Edits to a nanobody against a DUF1828 domain-containing protein

The target was a DUF1828 domain-containing protein from Pasteurellaceae: MICSTVLSNLGYECHSIADDLILINTPFTFEDGSVIQAYIEQVGENRFTVTDDAQTLWEMNGRGINLTTNRINHIKSTLKRYGLNLNDRAEINTTTSGEMLSHNLQRIIQAAIITDTLAMDWYNNVPIDKFEMTVKSDFRHHQFSQHIGFDVKKSGLSGHQITIPILLTGGERHTKQIFTTSVKAKGSWSSAYGVLGKIMDLTNPTAQINDESYVVIDDKAVGDQLNKLILLFNQSPAKILPYDKKDIWIEKLAA

The starting nanobody, numbered sequentially along its chain, was: QVQLQESGGGLVQPGGSLRLSCAASGFDLIGHRIYWVRQAPEKGLEWVSTIIFFGDYTYYKDSVKGRFTVSRDNAKNTLYLQMNSLKPEDAAQYYCAKAERLDLETGKLYWSRGQGTQVTVSS

Structure prediction before any mutation:
Amino acid sequence: MICSTVLSNLGYECHSIADDLILINTPFTFEDGSVIQAYIEQVGENRFTVTDDAQTLWEMNGRGINLTTNRINHIKSTLKRYGLNLNDRAEINTTTSGEMLSHNLQRIIQAAIITDTLAMDWYNNVPIDKFEMTVKSDFRHHQFSQHIGFDVKKSGLSGHQITIPILLTGGERHTKQIFTTSVKAKGSWSSAYGVLGKIMDLTNPTAQINDESYVVIDDKAVGDQLNKLILLFNQSPAKILPYDKKDIWIEKLAA
Amino acid sequence: QVQLQESGGGLVQPGGSLRLSCAASGFDLIGHRIYWVRQAPEKGLEWVSTIIFFGDYTYYKDSVKGRFTVSRDNAKNTLYLQMNSLKPEDAAQYYCAKAERLDLETGKLYWSRGQGTQVTVSS
């Protein structure tokens, strides 16, 4: 019952536009509030093209973010690892069989989110926020058996350097990457989308083992939007750590 | 030969309304994703709204949602932007646009648009 209810309320909408063309409205938005969309076109008996119809790069440009040679190369590298192409009409696409259709739809959506996140880092020269500093202070003052690193740089799948606020290391399979986000009830969600994109860029979809990712959320600040924030990160491999429950989960992370 | 031509701009008081037109020639607007974008002095282009396939789906920037409406006239191959409750921050040169190409080496995006139409909002 609860699984069926959760899945039916995720917010995906599927629309047949023509006999061989489907539009998917996803529950995700770009930073500017536009819904992330994908198209599925049947191009053969068991051949489909999945595309963003150039939405991702066009929306980025509309926000005033200009690509450079380095920026476009980072995007292309990330897309290649996801089995996706970028063409000279700015379309992110792939051709797939019906069996892999849902999987490649997810890759198109992930690519849109990752690219939007990269753009936000390029546009916003964002200073260290107060919530992140608070969480770091908590980690500095807690006893851990692991090694703790702060603001550790790691290469994402795109080749982009990602700063991880808190890294716990104590064995190959127990590396923990801890991110933070604070979304106010009436505030911008750019922080949350930025963290999601970093986690996705650090997660190899074809690897058998990935580092564990955690997001500390400012659950009191987000108010009645908390469920939406939880749903956002449940689309990722991240585990959610509500700050209000810090005393419980910080001991578990330390073990 | 692909051309987009915007018209219908002008001077309006705060709270007033304008209807912009985007006439296309050399291609059929149906089947394309078309954007309304705007540019204020010394600012970059800003996305305002999108219309896709047959006019069934329209999307708006949060700041204009509820005030602006995109529509189309297929017989005239023309898109419209109805702007109500105009605010001073809506003043800009407005363009209808479609993506043309991406320079895969430099990352520069090129898009088709007209000369634009000026919207001025003042007391």
């Amino acid at each position: 019952m609860i699984c069926s209810t959760v899945l039916s309320n995720l917010g995906y909408e599927c629309h047949s536009i023509a006999d061989d063309l489907i539009l998917i409205n996803t529950p995700f938005t770009f930073e500017d509030g536009s819904v992330i969309q994908a198209y599925i076109e049947q191009v053969g008996e068991n051949r489909f093209t999945v595309t963003d119809d150039a939405q991702t790069l066009w929306e980025m440009n509309g926000r005033g973010i200009n690509l450079t040679t380095n920026r476009i190369n980072h995007i292309k590298s990330t897309l290649k690892r996801y089995g996706l192409n970028l063409n000279d009409r700015a379309e992110i696409n792939t051709t797939t069989s019906g069996e892999m259709l849902s999987h490649n739809l997810q890759r198109i959506i992930q690519a849109a989110i990752i690219t939007d996140t990269l753009a936000m880092d390029w546009y916003n020269n964002v200073p260290i926020d107060k919530f992140e500093m608070t969480v770091k202070s908590d980690f500095r003052h807690h006893q851990f058996s692991q090694h703790i690193g702060f603001d550790v740089k790691k290469s994402g799948l795109s080749g982009h350097q990602i700063t991880i606020p808190i890294l716990l290391t104590g064995g190959e399979r127990h590396t923990k990457q801890i991110f933070t986000t604070s979304v106010k009830a009436k505030g911008s969600w750019s922080s949350a989308y930025g963290v999601l994109g970093k986690i996705m860029d650090l997660t190899n979809p074809t690897a058998q083992i990935n580092d564990e990712s955690y997001v500390v959320i400012d659950d009191k600040a987000v108010g009645d939007q908390l469920n939406k924030l939880i749903l956002l990160f449940n689309q990722s491999p991240a585990k959610i750590l509500p700050y209000d429950k810090k005393d419980i989960w910080i001991e578990k992370l330390a073990a | 030969q692909v051309q987009l031509q915007e018209s219908g701009g002008g001077l309006v008081q705060p709270g007033g309304s304008l209807r912009l037109s985007c006439a296309a020639s050399g291609f059929d607007l149906i089947g394309h994703r078309i954007y309304w974008v705007r540019q204020a002095p010394e600012k970059g282009l800003e996305w305002v709204s999108t219309i896709i396939f047959f006019g069934d789906y329209t999307y708006y920037k949060d700041s204009v949602k509820g005030r602006f409406t995109v529509s189309r006239d297929n017989a005239k191959n023309t898109l419209y932007l109805q702007m109500n409750s105009l605010k001073p921050e809506d003043a800009a040169q407005y363009y209808c646009a479609k993506a043309e190409r991406l320079d895969l080496e430099t990352g520069k995006l090129y898009w088709s648009r007209g000369q634009g139409t000026q919207v001025t909002v003042s007391s």

Nothing was measured in the laboratory; all structures and outcomes were computed predictions.

The first mutant changed binder I to T at position 52 and F to N at position 53 in CDR2, and W to Y at position 111 in CDR3. I52 had touched target Y39, F53 target L21 and Y39, and W111 target W58. Predicted affinity decreased relative to the starting design, which was retained. The mutant could not be placed reliably, although shrinking three hydrophobic side chains may have cost packing.

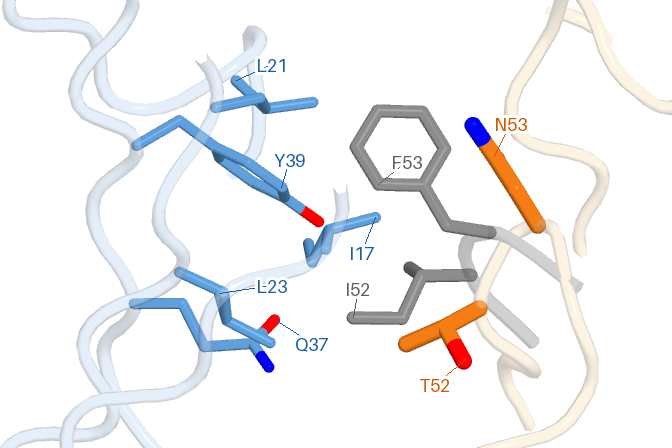
The edits at positions 52 and 53 are overlaid on the earlier pose near target I17, L21, L23, Q37 and Y39, with old side chains gray, new ones orange and target residues blue. The close-ups each come from a single predicted structure, whose polar contacts are dashed; some don't hold up in repeat predictions, and the text doesn't count them.

The second mutant changed G to R at position 31 in CDR1, with E to G at position 100 and L to F at position 104 in CDR3. G31 had lacked a steady partner, and E100 had grazed target D88 and R89. L104 had touched target L86 and N87 and made a backbone hydrogen bond to target K76. The complex was predicted to be more stable, and this became the best design so far. In a shifted pose, R31 formed salt bridges with target D20 and E41 and touched L21, while F104 lay against target I72, K76, L86, N87 and D88. Charge pairing and broader packing may both have helped, but no edit was tested alone.

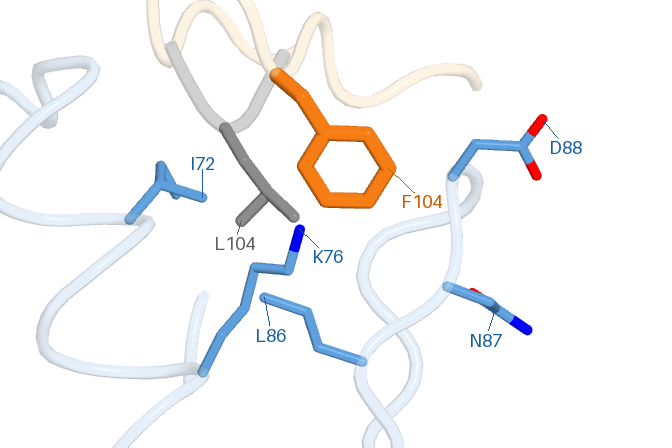
L to F at position 104 is shown near target I72, K76, L86, N87 and D88, with the old binder overlaid on the new pose.

The third mutant changed R to S at position 31, G to Y at position 100 and F to L at position 104. R31 and F104 had made the contacts just described, and G100 had grazed target W58, D88 and R89. The modelled interaction suffered greatly, and the edits were dropped. No dependable pose emerged; lost salt bridges, reduced packing and crowding at position 100 were all possible causes.

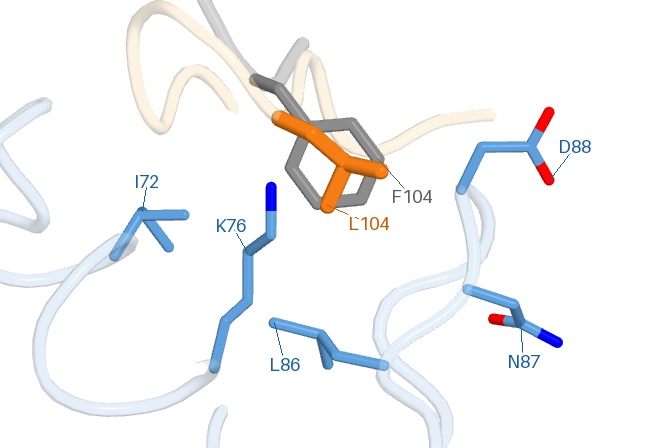
F to L at position 104 is shown among target I72, K76, L86, N87 and D88.

The fourth mutant changed F to L at position 54, a CDR2 residue then without steady target contact. Predicted affinity roughly matched that of the best design so far, and F54 was kept. Leucine also found no steady partner, which probably explained the tolerance, although binder F53 gained contact with target L23.

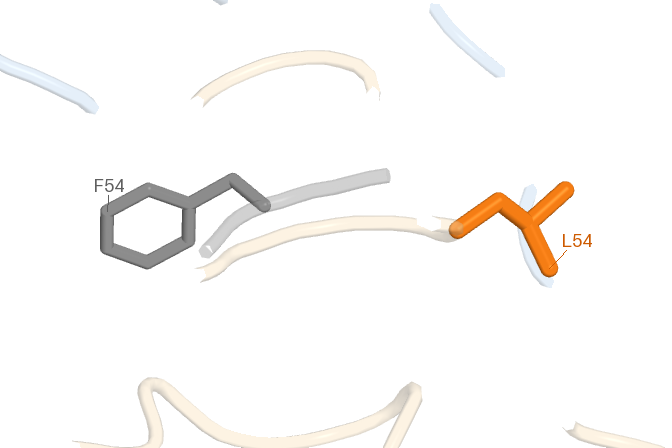
F to L at position 54 is shown with the old binder overlaid on the new pose and no target residue near enough to draw.

The fifth mutant changed R to T at position 33 in CDR1 and G to D at position 100. R33 had hydrogen-bonded to target Q37 and D53, touched Q55 and formed a salt bridge with E59, while G100 had made only glancing contacts. The complex was predicted to be far less stable, and the mutant was discarded. Its pose was uncertain, but removing a positive charge and adding a negative one probably suited this acidic surface poorly.

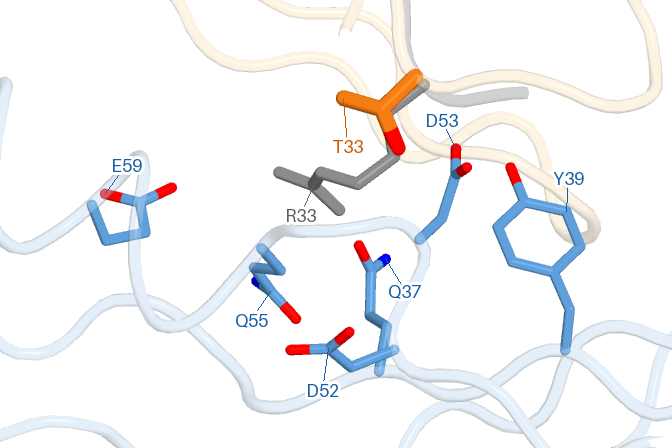
R to T at position 33 is overlaid on the earlier pose near target Q37, Y39, D52, D53, Q55 and E59.

The sixth mutant changed R to S at position 33 and G to V at position 55 in CDR2. R33 had held the same polar network, whereas G55 had no steady partner. The computed interaction suffered severely, and neither edit was kept. Again no reliable pose was found. A second large loss on replacing R33 suggested that its long, charged side chain mattered, though valine might also have strained CDR2.

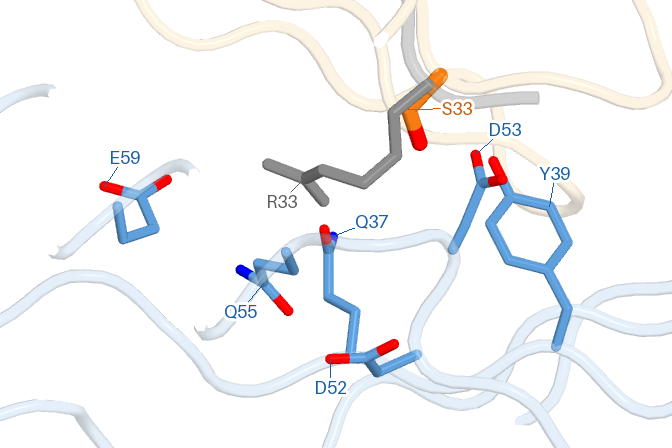
R to S at position 33 is overlaid on the earlier pose near target Q37, Y39, D52, D53, Q55 and E59.

The seventh mutant changed Y to K at position 57 in CDR2 and L to D at position 102 in CDR3. Y57 had hydrogen-bonded to target E13, H15 and N25 and touched L23. L102 had nestled among target I72, L86, D88 and A90, pairing its backbone with that of D88. Predicted affinity fell sharply, and the edits were rejected. The binder could not be positioned with confidence. Aspartate would plausibly be costly among nonpolar residues and beside target D88, and losing the tyrosine ring may have added to that cost.

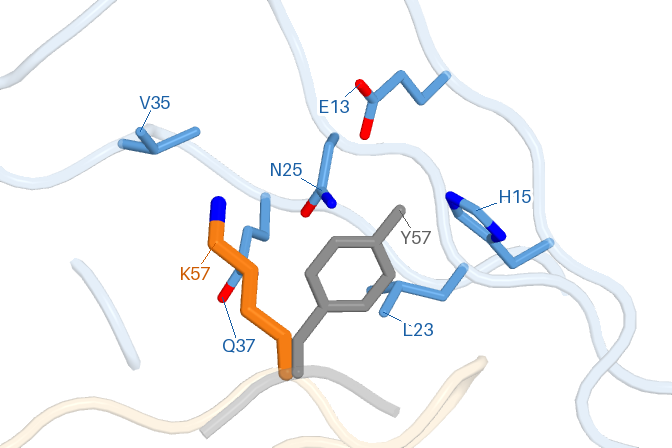
Y to K at position 57 is overlaid on the earlier pose near target E13, H15, L23, N25, V35 and Q37.

The eighth mutant changed F to N at position 53 and A to P at position 99 in CDR3. F53 had by then lost its steady contacts, and A99 had rested against target W58. The complex was predicted to be more stable, and both edits were carried forward. N53 touched target I17, L23 and Y39 and hydrogen-bonded to Y39, while P99 met target A54 as well as W58. Binder R33 switched its salt bridge from target E59 to D53. The new hydrogen bond or a stiffer CDR3 could have helped; N53 had also appeared in the first mutant, so any benefit from it apparently depended on context.

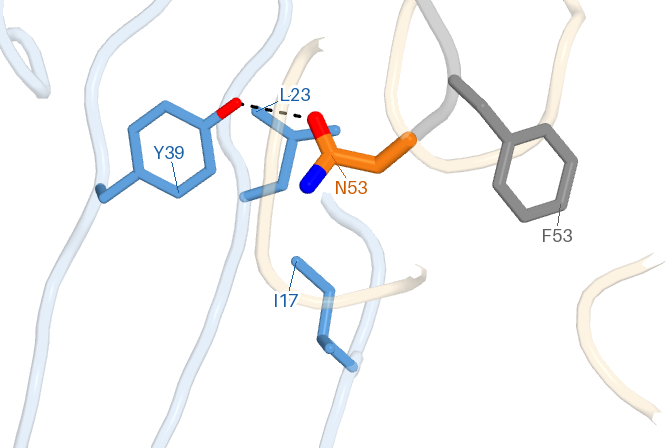
F to N at position 53 is shown with target I17, L23 and Y39.

The ninth mutant changed F to R at position 54 and W to F at position 111. In the best design so far, F54 had touched target H15 and I17, and W111 target W58. The predicted interaction suffered, and the mutant was set aside. R54 retained only target I17, while F111 still met W58. Either edit might have reduced the buried nonpolar surface.

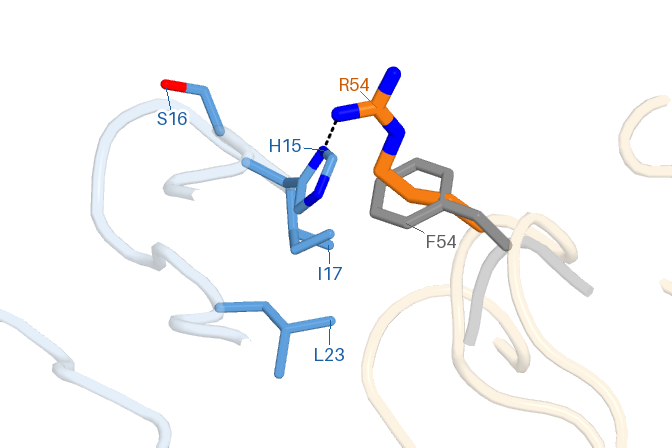
F to R at position 54 is shown with target H15, S16, I17 and L23.

The tenth mutant changed D to T at position 28 in CDR1, F to S at position 104 and W to F at position 111. D28 had lacked steady contacts, F104 had covered the target patch around I72 and L86, and W111 had touched target W58. The complex was predicted to be much less stable, and no edit was retained. T28 stayed unengaged and F111 kept its partner, but S104 only brushed target T69, I72 and K76. Lost aromatic packing at position 104 seemed the likeliest contributor.

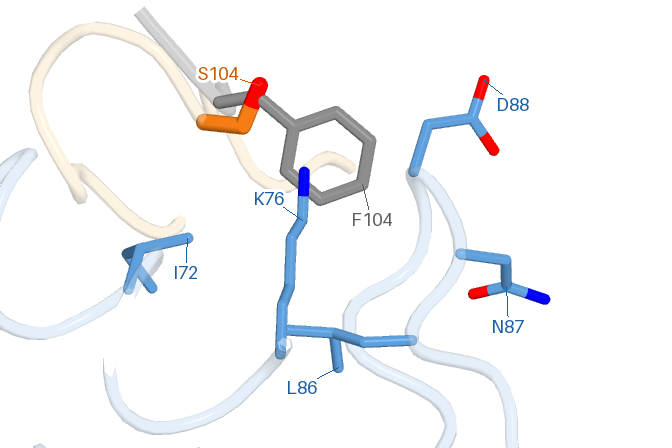
F to S at position 104 is shown with target I72, K76, L86, N87 and D88.

The eleventh mutant changed G to Q at position 100 and W to F at position 111. G100 had skimmed target W58, D88 and R89, and W111 had leaned on W58. Predicted affinity decreased greatly, and the edits were dropped. Q100 lightly touched target D88 and R89, and F111 remained against W58. These contacts did not explain so large a loss, though the loop may have needed the flexibility of glycine.

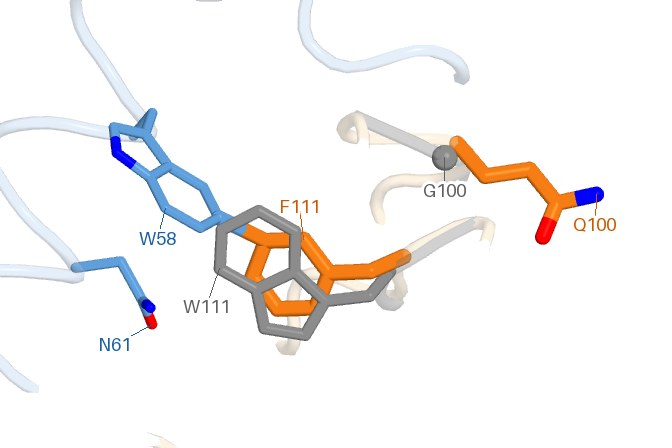
W to F at position 111 and G to Q at position 100 are shown with target W58 and N61.

The twelfth mutant changed D to N at position 56 in CDR2 and L to I at position 109 in CDR3. D56 had sat near the like-charged target E13, and L109 had touched target W58, N61 and L67. The complex was predicted to be less stable, and the mutant was discarded. N56 grazed target E13, H15 and N25, while I109 met target L57 and W58 but lost N61 and L67. A poorer fit of the beta-branched isoleucine may have outweighed any relief from repulsion.

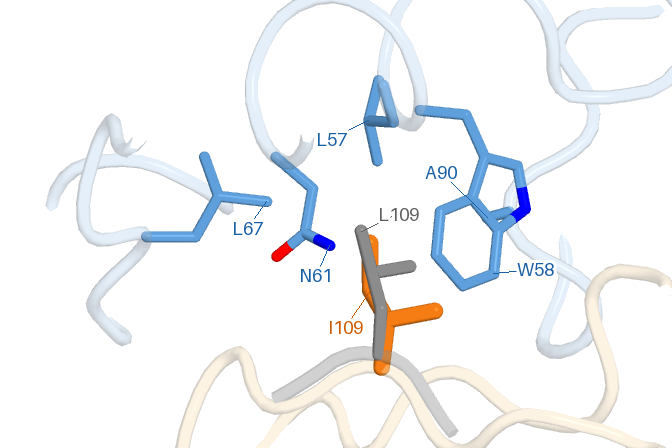
L to I at position 109 is shown with target L57, W58, N61, L67 and A90.

The thirteenth mutant changed only I to S at position 52, where isoleucine had rested against target Q37. The modelled interaction benefited, and the edit was kept. S52 scarcely reached Q37, and binder R33 lost its salt bridge with target D53, so the contacts did not account for the gain.

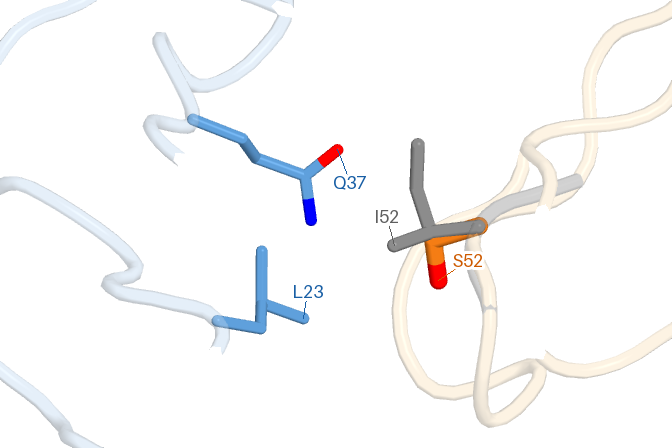
I to S at position 52 is shown with target L23 and Q37.

The fourteenth mutant changed I to M at position 34 in CDR1 and R to Y at position 101 in CDR3. I34 had no steady target partner, and R101 had grazed target D88. Predicted affinity increased relative to the best design so far, and both edits were adopted. M34 remained unengaged, and Y101 only brushed target W58, D88 and R89. The contacts offered no clear explanation, although loop shape might have changed.

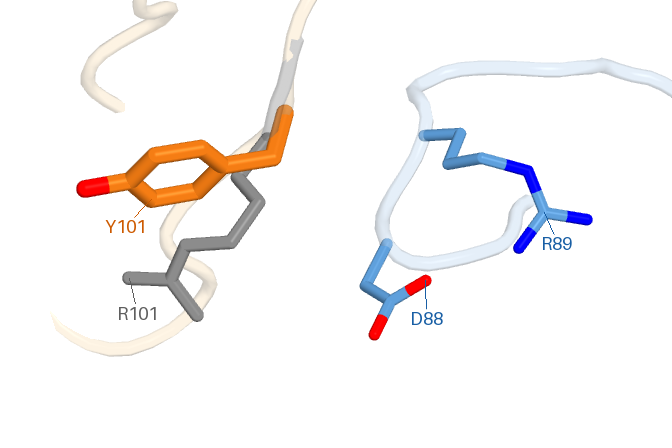
R to Y at position 101 is shown with target D88 and R89.

The fourteenth mutant was the best overall, with a confidently modelled interface and far better predicted binding than the start. It carried the new residues R31, M34, S52, N53, P99, G100, Y101 and F104: QVQLQESGGGLVQPGGSLRLSCAASGFDLIRHRMYWVRQAPEKGLEWVSTISNFGDYTYYKDSVKGRFTVSRDNAKNTLYLQMNSLKPEDAAQYYCAKPGYLDFETGKLYWSRGQGTQVTVSS

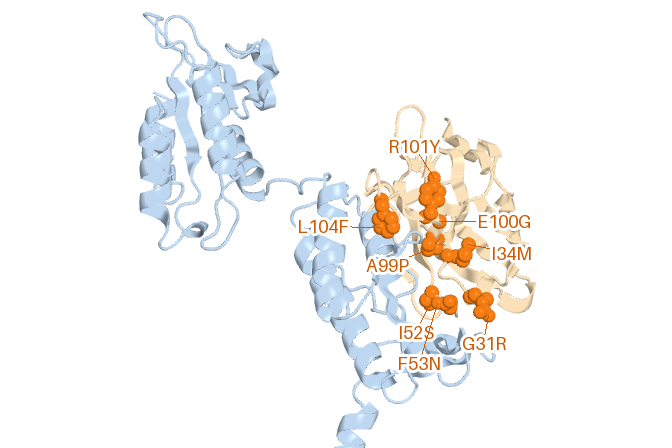
The final complex is shown with the target pale blue, the binder pale orange and side chains that differ from the start as orange spheres.

Overall, the predictions favored a hydrophobic CDR3, with binder L102 and F104 on the target patch around I72 and L86, and binder P99, L109 and W111 around target W58. In CDR1 they favored arginines facing acidic parts of the target: R31 paired with target D20, and R33 hydrogen-bonded to target Y39 and the backbone of D53. In CDR2 they favored a small serine at position 52, N53 bonded to target Y39, and a nonpolar residue at position 54 near target I17, while binder Y57 ended up against target V35.

The predictions disfavored mutants that replaced either arginine with a short side chain, put polar residues at binder position 102 or 104, enlarged G100, shrank W111, or replaced Y57 or L109. All of those edits came in combinations, so their individual effects remained inferences; only serine at position 52 gave a predicted gain in isolation.